Designing a minibinder against a DUF1491 family protein

The target is a DUF1491 family protein from Alphaproteobacteria: MRMPRLTSRFFVSALVRQVFTAGSFAATTRKGAEEAGVVFVLVDRMDGTVDLYGPAPQAFMDTAADDRAFELLISQGAREDAQARLESEKRMDPDFWVVEIESKGGTDLLQVVDTGA

The starting binder has 66 residues: QNLFAGMTPEELIEFIKSDKKNFKEYIKRVKKSGKVSKRKLKRMEEEHEESDEEWDDAIEELKALL

Co-folded model of the target and the binder:
């Protein structure tokens, strides 16, 4: 019996629900491939900056034993920079999801790996 | 912090059932309290409706692995 790997659609829905129960706001602003679309999370820190998270590199996901770990790509940056990064990703792979979270001070609901950068 | 890390199919089924119930109850409480805007409440209710079938489908798929 293999351990189940939940769909991207299910993961995104679960994340949005957890953000709501923590008292913040979230929405899926881009729908991707339902089964295995890559997930990006854009966090509006409500102070004029955003954080952008993307999927963790595969090697780190194997080490963490989680299939939905994230890497912080932009920390407290301009929304325009995060949007440009997402437009760049769209050219390479148009089937990704975006969840946008509005949370003062950022979010701690994601498993974030340290890539040593 | 980890949403689903290290769960067996049985544990995941119980997590999904619990989350489904807790989110529904949370919506009822904020609706009575008036602590959230009508716009936010509507979004929460829509998310519940959209995910409810997905939650049920996930439970069915996990049960098939047992």
């Amino acid at each position: 019996m293999r351990m189940p790997r939940l769909t991207s659609r299910f993961f995104v829905s679960a994340l949005v629900r957890q953000v709501f129960t923590a008292g913040s706001f979230a929405a899926t602003t881009r729908k991707g491939a339902e089964e295995a679309g890559v997930v990006f999370v854009l966090v509006d820190r409500m102070d004029g900056t955003v954080d952008l998270y993307g999927p963790a590199p595969q090697a780190f996901m194997d080490t963490a034993a989680d299939d939905r770990a994230f890497e912080l790509l932009i920390s407290q940056g301009a929304r325009e920079d995060a949007q440009a990064r997402l437009e760049s990703e769209k050219r390479m792979d148009p089937d990704f999801w975006v969840v946008e979270i509005e949370s003062k001070g950022g979010t701690d609901l994601l498993q974030v790996v340290d890539t040593g950068a | 912090q980890n949403l689903f890390a290290g769960m067996t199919p049985e544990e995941l089924i119980e997590f999904i059932k619990s989350d489904k119930k807790n989110f529904k109850e949370y919506i009822k409480r904020v609706k009575k309290s008036g602590k959230v805007s009508k716009r936010k409440l509507k979004r929460m209710e829509e998310e519940h409706e959209e995910s409810d079938e997905e939650w049920d489908d996930a439970i069915e798929e996990l049960k098939a692995l047992l």

All structures and changes in binding described here come from computation, not from experiment.

What happens with tyrosine in place of Trp55, in the binder's second helix? The predicted effect is large and positive. Tryptophan lies against target Phe10, Ser13, Ala14 and Arg17, and tyrosine keeps all but Ser13. Binder Asp19 and Glu47 also lose polar bonds to the target, so added contacts do not explain the gain, though the smaller ring may fit more easily. This design becomes the parent, on which further mutations are made.

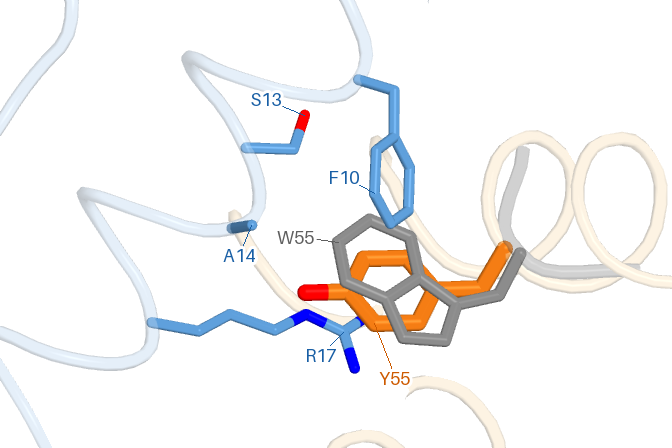
Tyrosine (orange) in place of Trp55 (gray), with target Phe10, Ser13, Ala14 and Arg17 in blue. Dashes in these pictures mark polar contacts in a single prediction; the discussion ignores those that don't recur across predictions.

How does leucine in place of Phe4, in the binder's opening loop, compare? It ranks about level, and the parent stays. Phenylalanine touches target Leu6, Phe10, Phe11, Ala14 and Asp67, while leucine reaches only Phe11, which suggests that the ring's wider reach adds little.

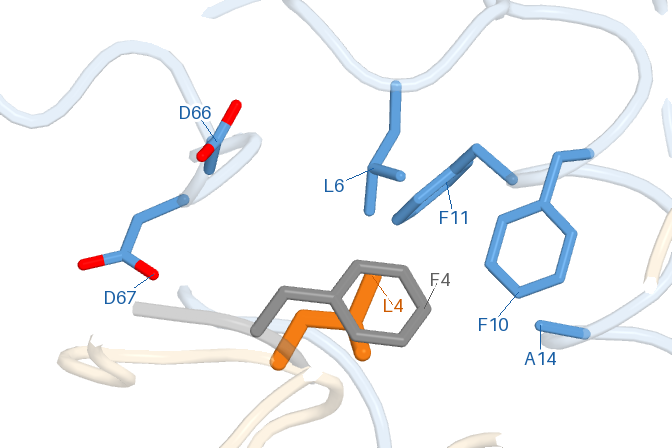
Leucine in place of Phe4, near target Leu6, Phe10 and Phe11.

What does phenylalanine in place of Lys40 do in the second helix? The modelled interaction is essentially unchanged, so lysine remains. Both side chains rest on target Phe20 and Phe25. The ring gives up a hydrogen bond to the backbone of target Gly23 for packing against Gly23 and Ser24, perhaps an even trade.

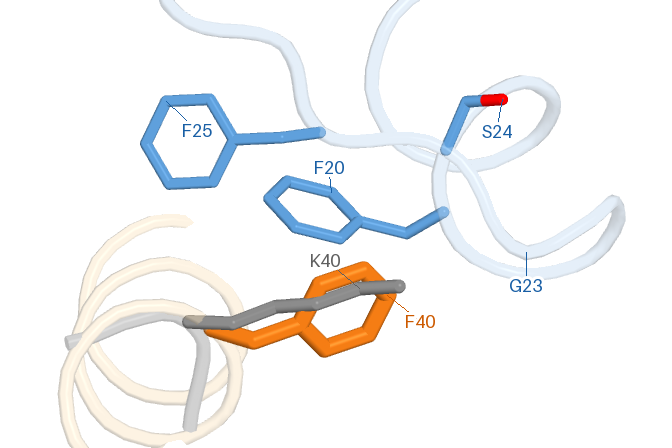
Phenylalanine in place of Lys40, beside target Phe20, Gly23, Ser24 and Phe25.

And isoleucine in place of Lys20, in the first helix? The design ranks far lower and is dropped. Lysine only grazes target Arg17, yet the mutant cannot be placed reliably on the target. The contacts do not account for so large a loss.

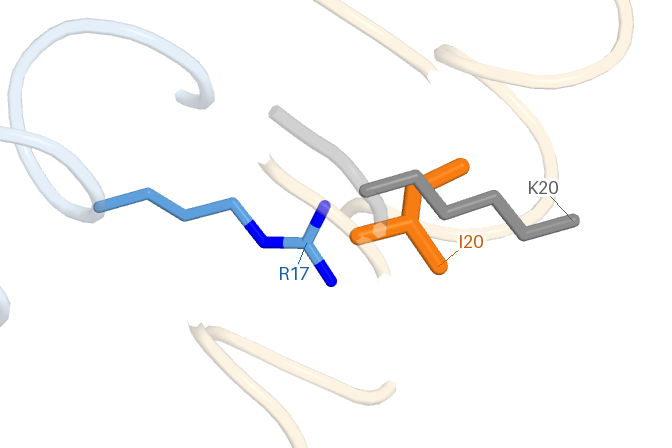
Isoleucine in place of Lys20, with target Arg17.

What comes of combining serine in place of Ala5, leucine in place of Phe23, and valine in place of both Glu47 and Ala58? The modelled interaction gets weaker, and none is kept. Ser5 hydrogen-bonds to target Asp67 and Gln111, Val47 adds target Phe20, and the other two keep their partners. Extra contacts evidently guarantee nothing, and no single mutation can be blamed.

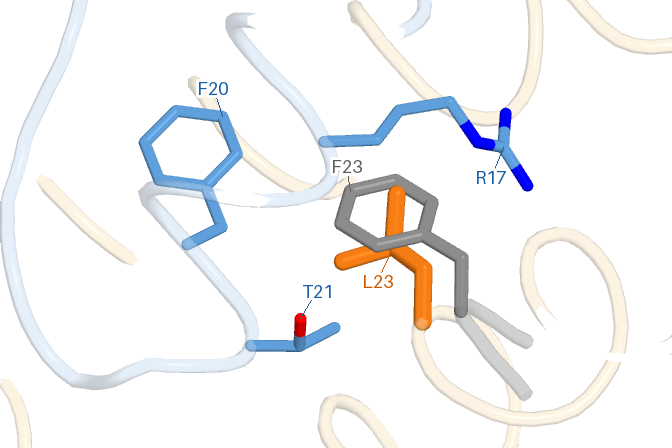
Leucine in place of Phe23, against target Arg17, Phe20 and Thr21.

How does the binder fare with tyrosine in place of Asn2, histidine in place of Phe23, methionine in place of Arg39 and glutamate in place of Lys40? The predicted effect is strongly negative, and the parent stands. No dependable bound structure emerges. In the parent, Asn2 bonds to target Gln111, Arg39 pairs with target Glu102, and Phe23 and Lys40 both touch target Phe20. Losing positive charge near Glu102 may hurt, but this round cannot isolate that.

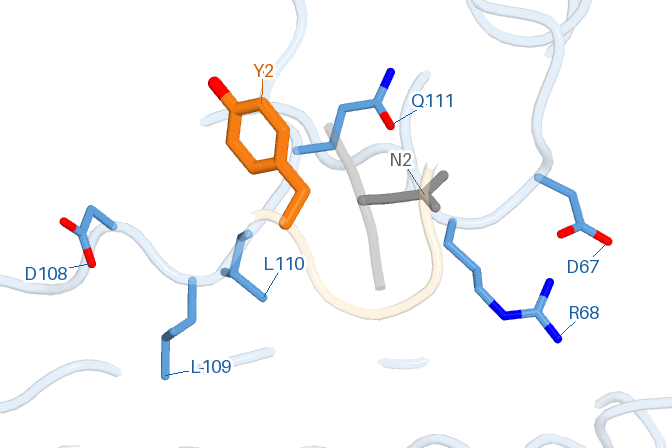
Tyrosine in place of Asn2, with target Asp67, Leu109 and Gln111.

What about valine in place of Glu54, in the second helix? The design ranks higher and becomes the parent. Glutamate makes a salt bridge with target Arg9 and a hydrogen bond to Ser13, whereas valine sits against target Arg9 and Phe10. Covering an aromatic ring is plausibly worth more here than polar bonds that must compete with water.

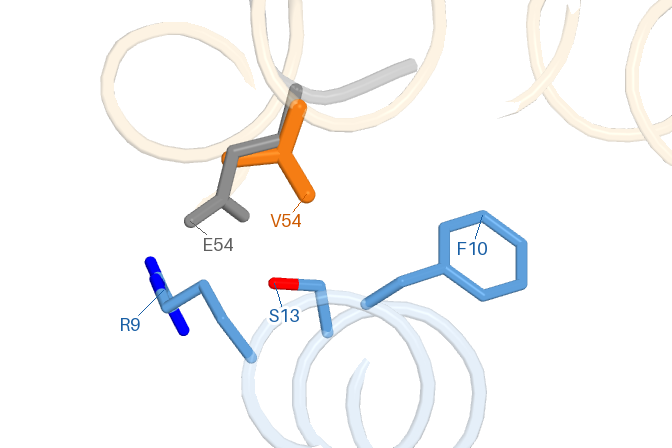
Valine in place of Glu54, beside target Arg9, Phe10 and Ser13.

What follows from tyrosine in place of Ala5, leucine in place of both Ile16 and Tyr55, and methionine in place of Ala58? The predicted effect is negative, so the set is discarded. Tyr5 gains a hydrogen bond to target Asp62, and Leu16 still meets target Phe10. Met58 reaches target Leu6 while binder Leu12 and Leu62 lose it, and Leu55 misses target Ala14. Removing the ring at 55 is one possible cause among several.

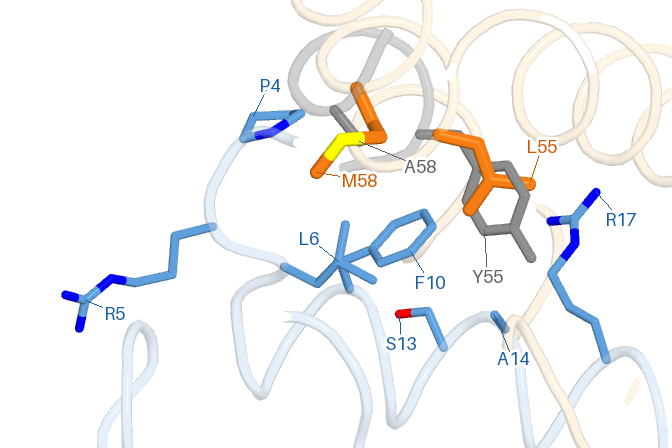
Leucine in place of Tyr55 and methionine in place of Ala58, near target Leu6, Phe10, Ala14 and Arg17.

Where does leucine in place of Glu47 leave the design? It ranks far lower and is set aside. Glutamate leans on target Val16 from the second helix, but with leucine the prediction settles on no trustworthy arrangement. A nonpolar neighbor on the target does not mean that any nonpolar side chain will suit.

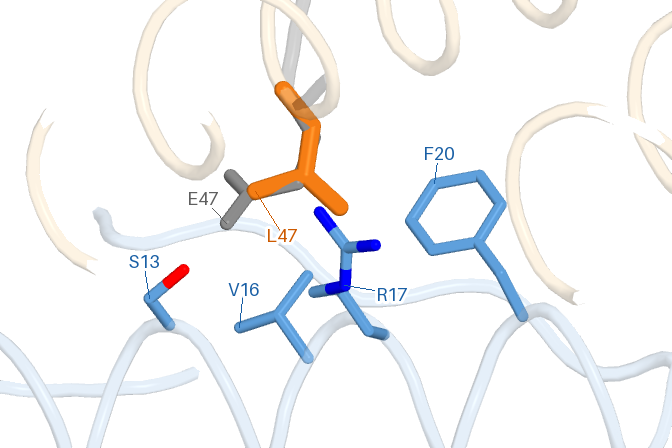
Leucine in place of Glu47, with target Ser13, Val16, Arg17 and Phe20.

What is the effect of asparagine in place of Asp19, in the first helix? The modelled interaction gets much weaker, and aspartate stays. Either residue only skims target Arg17 and Gln18, although binder Phe23 now loses target Thr21. As the two are nearly the same size, a negative charge near Arg17 may matter even without close contact.

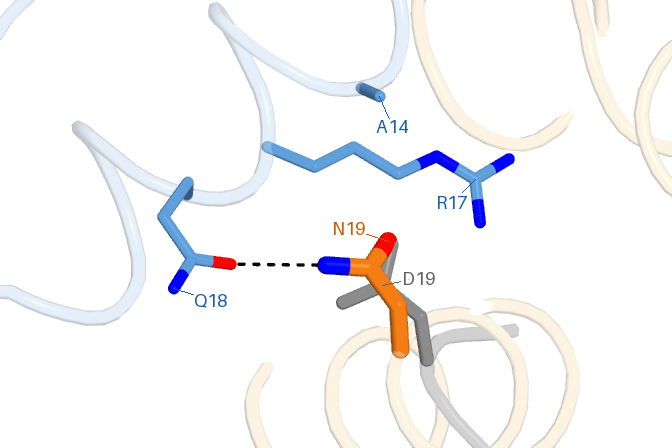
Asparagine in place of Asp19, near target Ala14, Arg17 and Gln18.

How does glutamine in place of Ala58, in the second helix, turn out? The predicted effect is positive, and the mutation is carried forward. Alanine touches only target Phe10. Glutamine keeps that contact, adds target Leu6 and hydrogen-bonds to the backbone of target Arg5 and Thr7. Its length and amide tip probably let it combine packing with polar bonds.

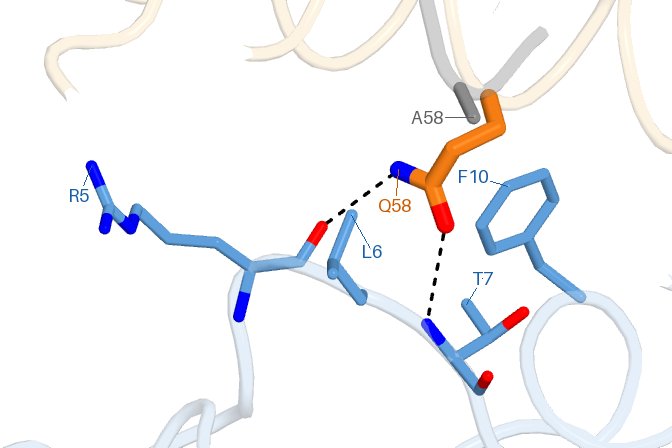
Glutamine in place of Ala58, with target Arg5, Leu6, Thr7 and Phe10.

What if the binder takes leucine in place of Asp19, lysine in place of Tyr26, phenylalanine in place of Arg43 and alanine in place of Val54? It ranks far below the parent, which is retained. Leu19 gains packing on target Ala14, Arg17 and Gln18. However, Lys26 loses target Thr21 and a hydrogen bond to the Phe20 backbone, Phe43 leaves target Phe20, and Ala54 hardly reaches target Arg9 and Phe10. Any of these losses, or the missing charge at 19, could contribute.

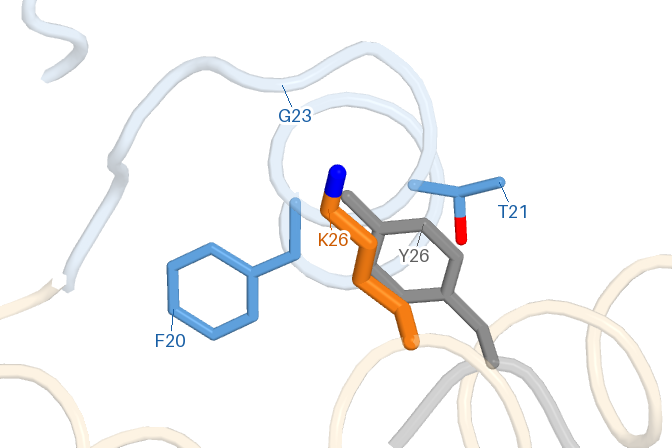
Lysine in place of Tyr26, beside target Phe20, Thr21 and Gly23.

What does serine in place of Ala5 do on its own? The predicted effect is neutral, and it is not adopted. The loop's backbone already bonds to target Asp67, and the further hydrogen bond that serine makes to that residue seems to add little.

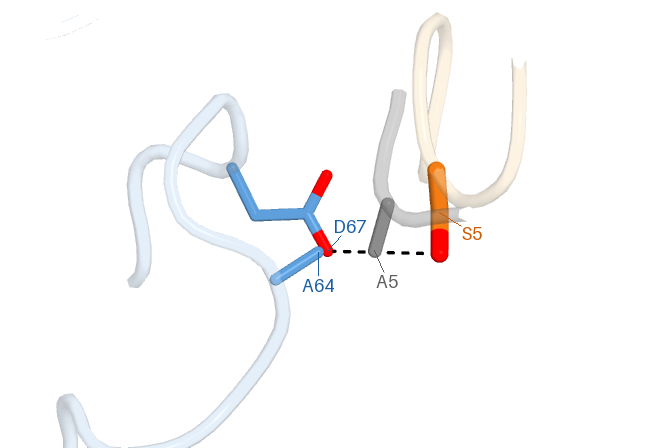
Serine in place of Ala5, near target Ala64 and Asp67.

And threonine in place of Pro9, in the first helix? The ranking holds about steady, so the parent is unchanged. A glancing contact with target Arg5 becomes a hydrogen bond, with no evident benefit by itself.

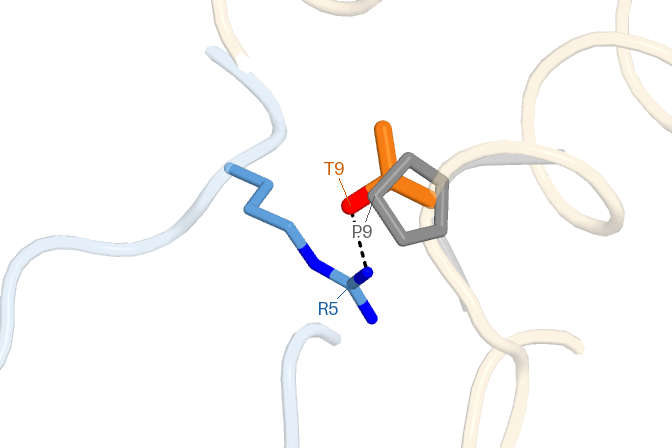
Threonine in place of Pro9, with target Arg5.

What happens when threonine in place of Pro9 joins glycine in place of Ala5, valine in place of Glu47 and lysine in place of His48? The modelled interaction gets stronger, and all four enter the parent. Thr9 bonds to target Arg5, Gly5 keeps the backbone bond to target Asp67, and binder Leu3 and Phe4 gain backbone bonds to Asp67 and Arg5 respectively. Val47 spans target Val16 and Phe20, while Lys48, like histidine, just brushes target Arg17. Glycine's flexibility may help the loop settle, but the credit belongs to the group.

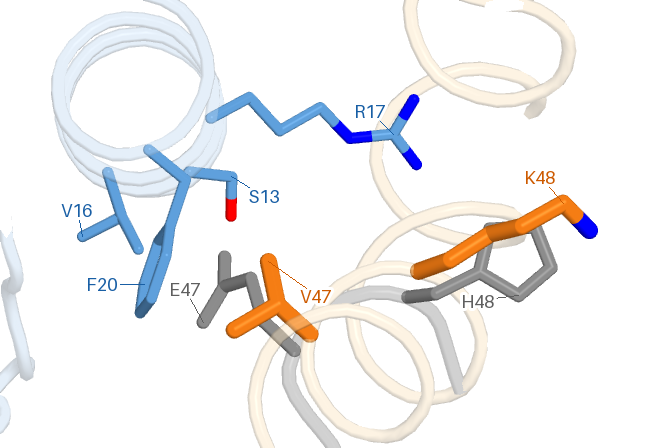
Valine in place of Glu47 and lysine in place of His48, near target Val16, Arg17 and Phe20.

How do tyrosine in place of Phe4, histidine in place of Arg39, phenylalanine in place of Tyr55 and alanine in place of Gln58 add up? They rank about even with the parent and are not kept. Ala58 loses glutamine's hydrogen bonds, His39 scarcely meets target Phe25, and Tyr4 preserves the loop's backbone bonds at that position. Phe55 holds tyrosine's partners and adds target Ser13, so gains and losses may cancel.

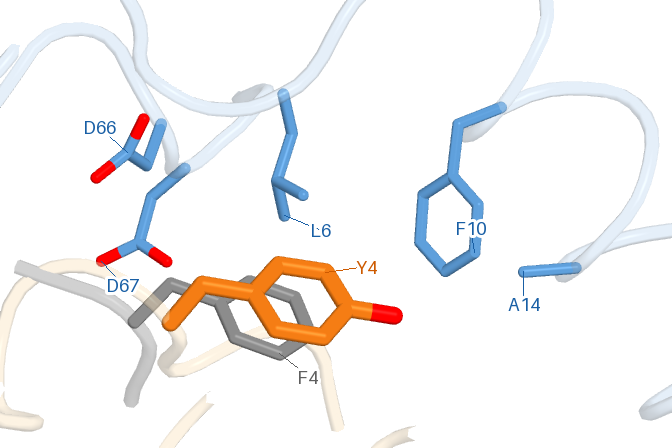
Tyrosine in place of Phe4, with target Leu6, Asp66 and Asp67.

What about arginine in place of Phe23, in the first helix? The predicted effect is large and negative, so phenylalanine remains. Its ring lies against target Arg17 and Phe20. Arginine finds hydrogen bonds to target Thr21 and the Arg17 backbone, but leaves Phe20 and brings a positive charge close to that of Arg17. Repulsion and lost aromatic packing likely outweigh the new bonds.

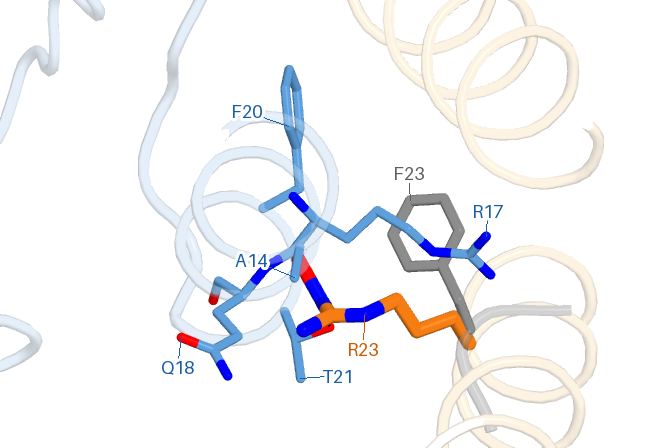
Arginine in place of Phe23, beside target Arg17, Gln18, Phe20 and Thr21.

What results from restoring four starting residues, with glutamate in place of both Val47 and Val54, tryptophan in place of Tyr55 and alanine in place of Gln58? The modelled interaction gets far weaker, and the parent stands. The binder shifts on the target. Glu47 bonds to target Ser13 and Glu54 pairs with target Arg9, but position 47 loses target Phe20, and the hydrogen bonds of Gln58 vanish along with some from the loop. This agrees with the earlier single mutations at 54, 55 and 58.

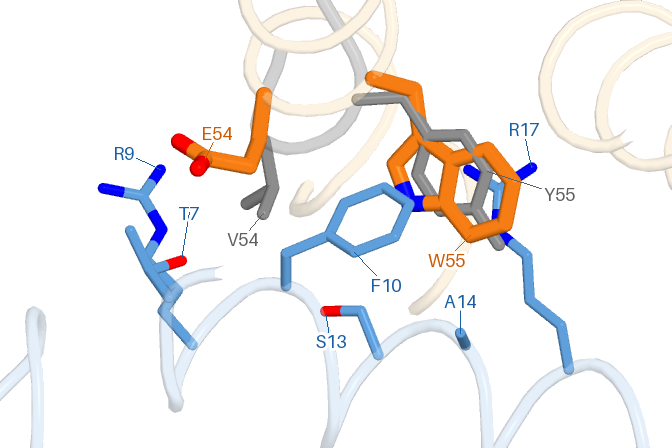
Tryptophan in place of Tyr55 and glutamate in place of Val54, near target Arg9, Phe10, Ala14 and Arg17.

How does lysine in place of Leu3, in the loop, compare? Predicted binding is about the same, and leucine stays. A backbone hydrogen bond to target Asp67 fades to a faint contact, so that bond appears dispensable.

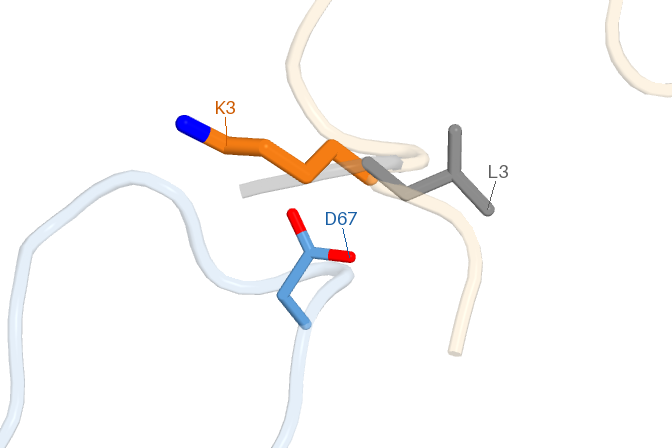
Lysine in place of Leu3, with target Asp67.

The best design overall ranks far higher than the start, has a confidently predicted interface, and carries the mutations to Gly5, Thr9, Val47, Lys48, Val54, Tyr55 and Gln58: QNLFGGMTTEELIEFIKSDKKNFKEYIKRVKKSGKVSKRKLKRMEEVKEESDEVYDDQIEELKALL

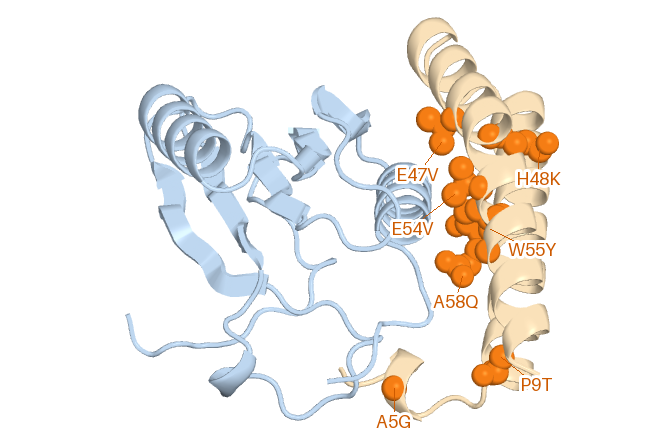
The whole final complex, with the target pale blue, the binder pale orange and side chains that differ from the start as orange spheres.

The predictions favor a binder that covers the target helix from Arg9 to Thr21, especially Phe10 and Phe20. The clearest evidence lies around target Phe10, where the binder does better with a compact nonpolar valine at 54, tyrosine instead of tryptophan at 55, and a glutamine at 58 that reaches the target's backbone. Phenylalanine may also serve at 55, though it is tried only alongside other mutations.

Near target Arg17 and Phe20, the predictions favor keeping the binder's aromatic Phe23, acidic Asp19 and basic Lys20, even though the latter two make little direct contact. Valine at 47, glycine at 5, threonine at 9 and lysine at 48 are supported only as a set, and loop positions 3 to 5 tolerate some variety. The mutations to avoid are arginine at 23, asparagine at 19, isoleucine at 20 and leucine at 47. An extra hydrogen bond or contact is not, by itself, a reason to expect stronger binding.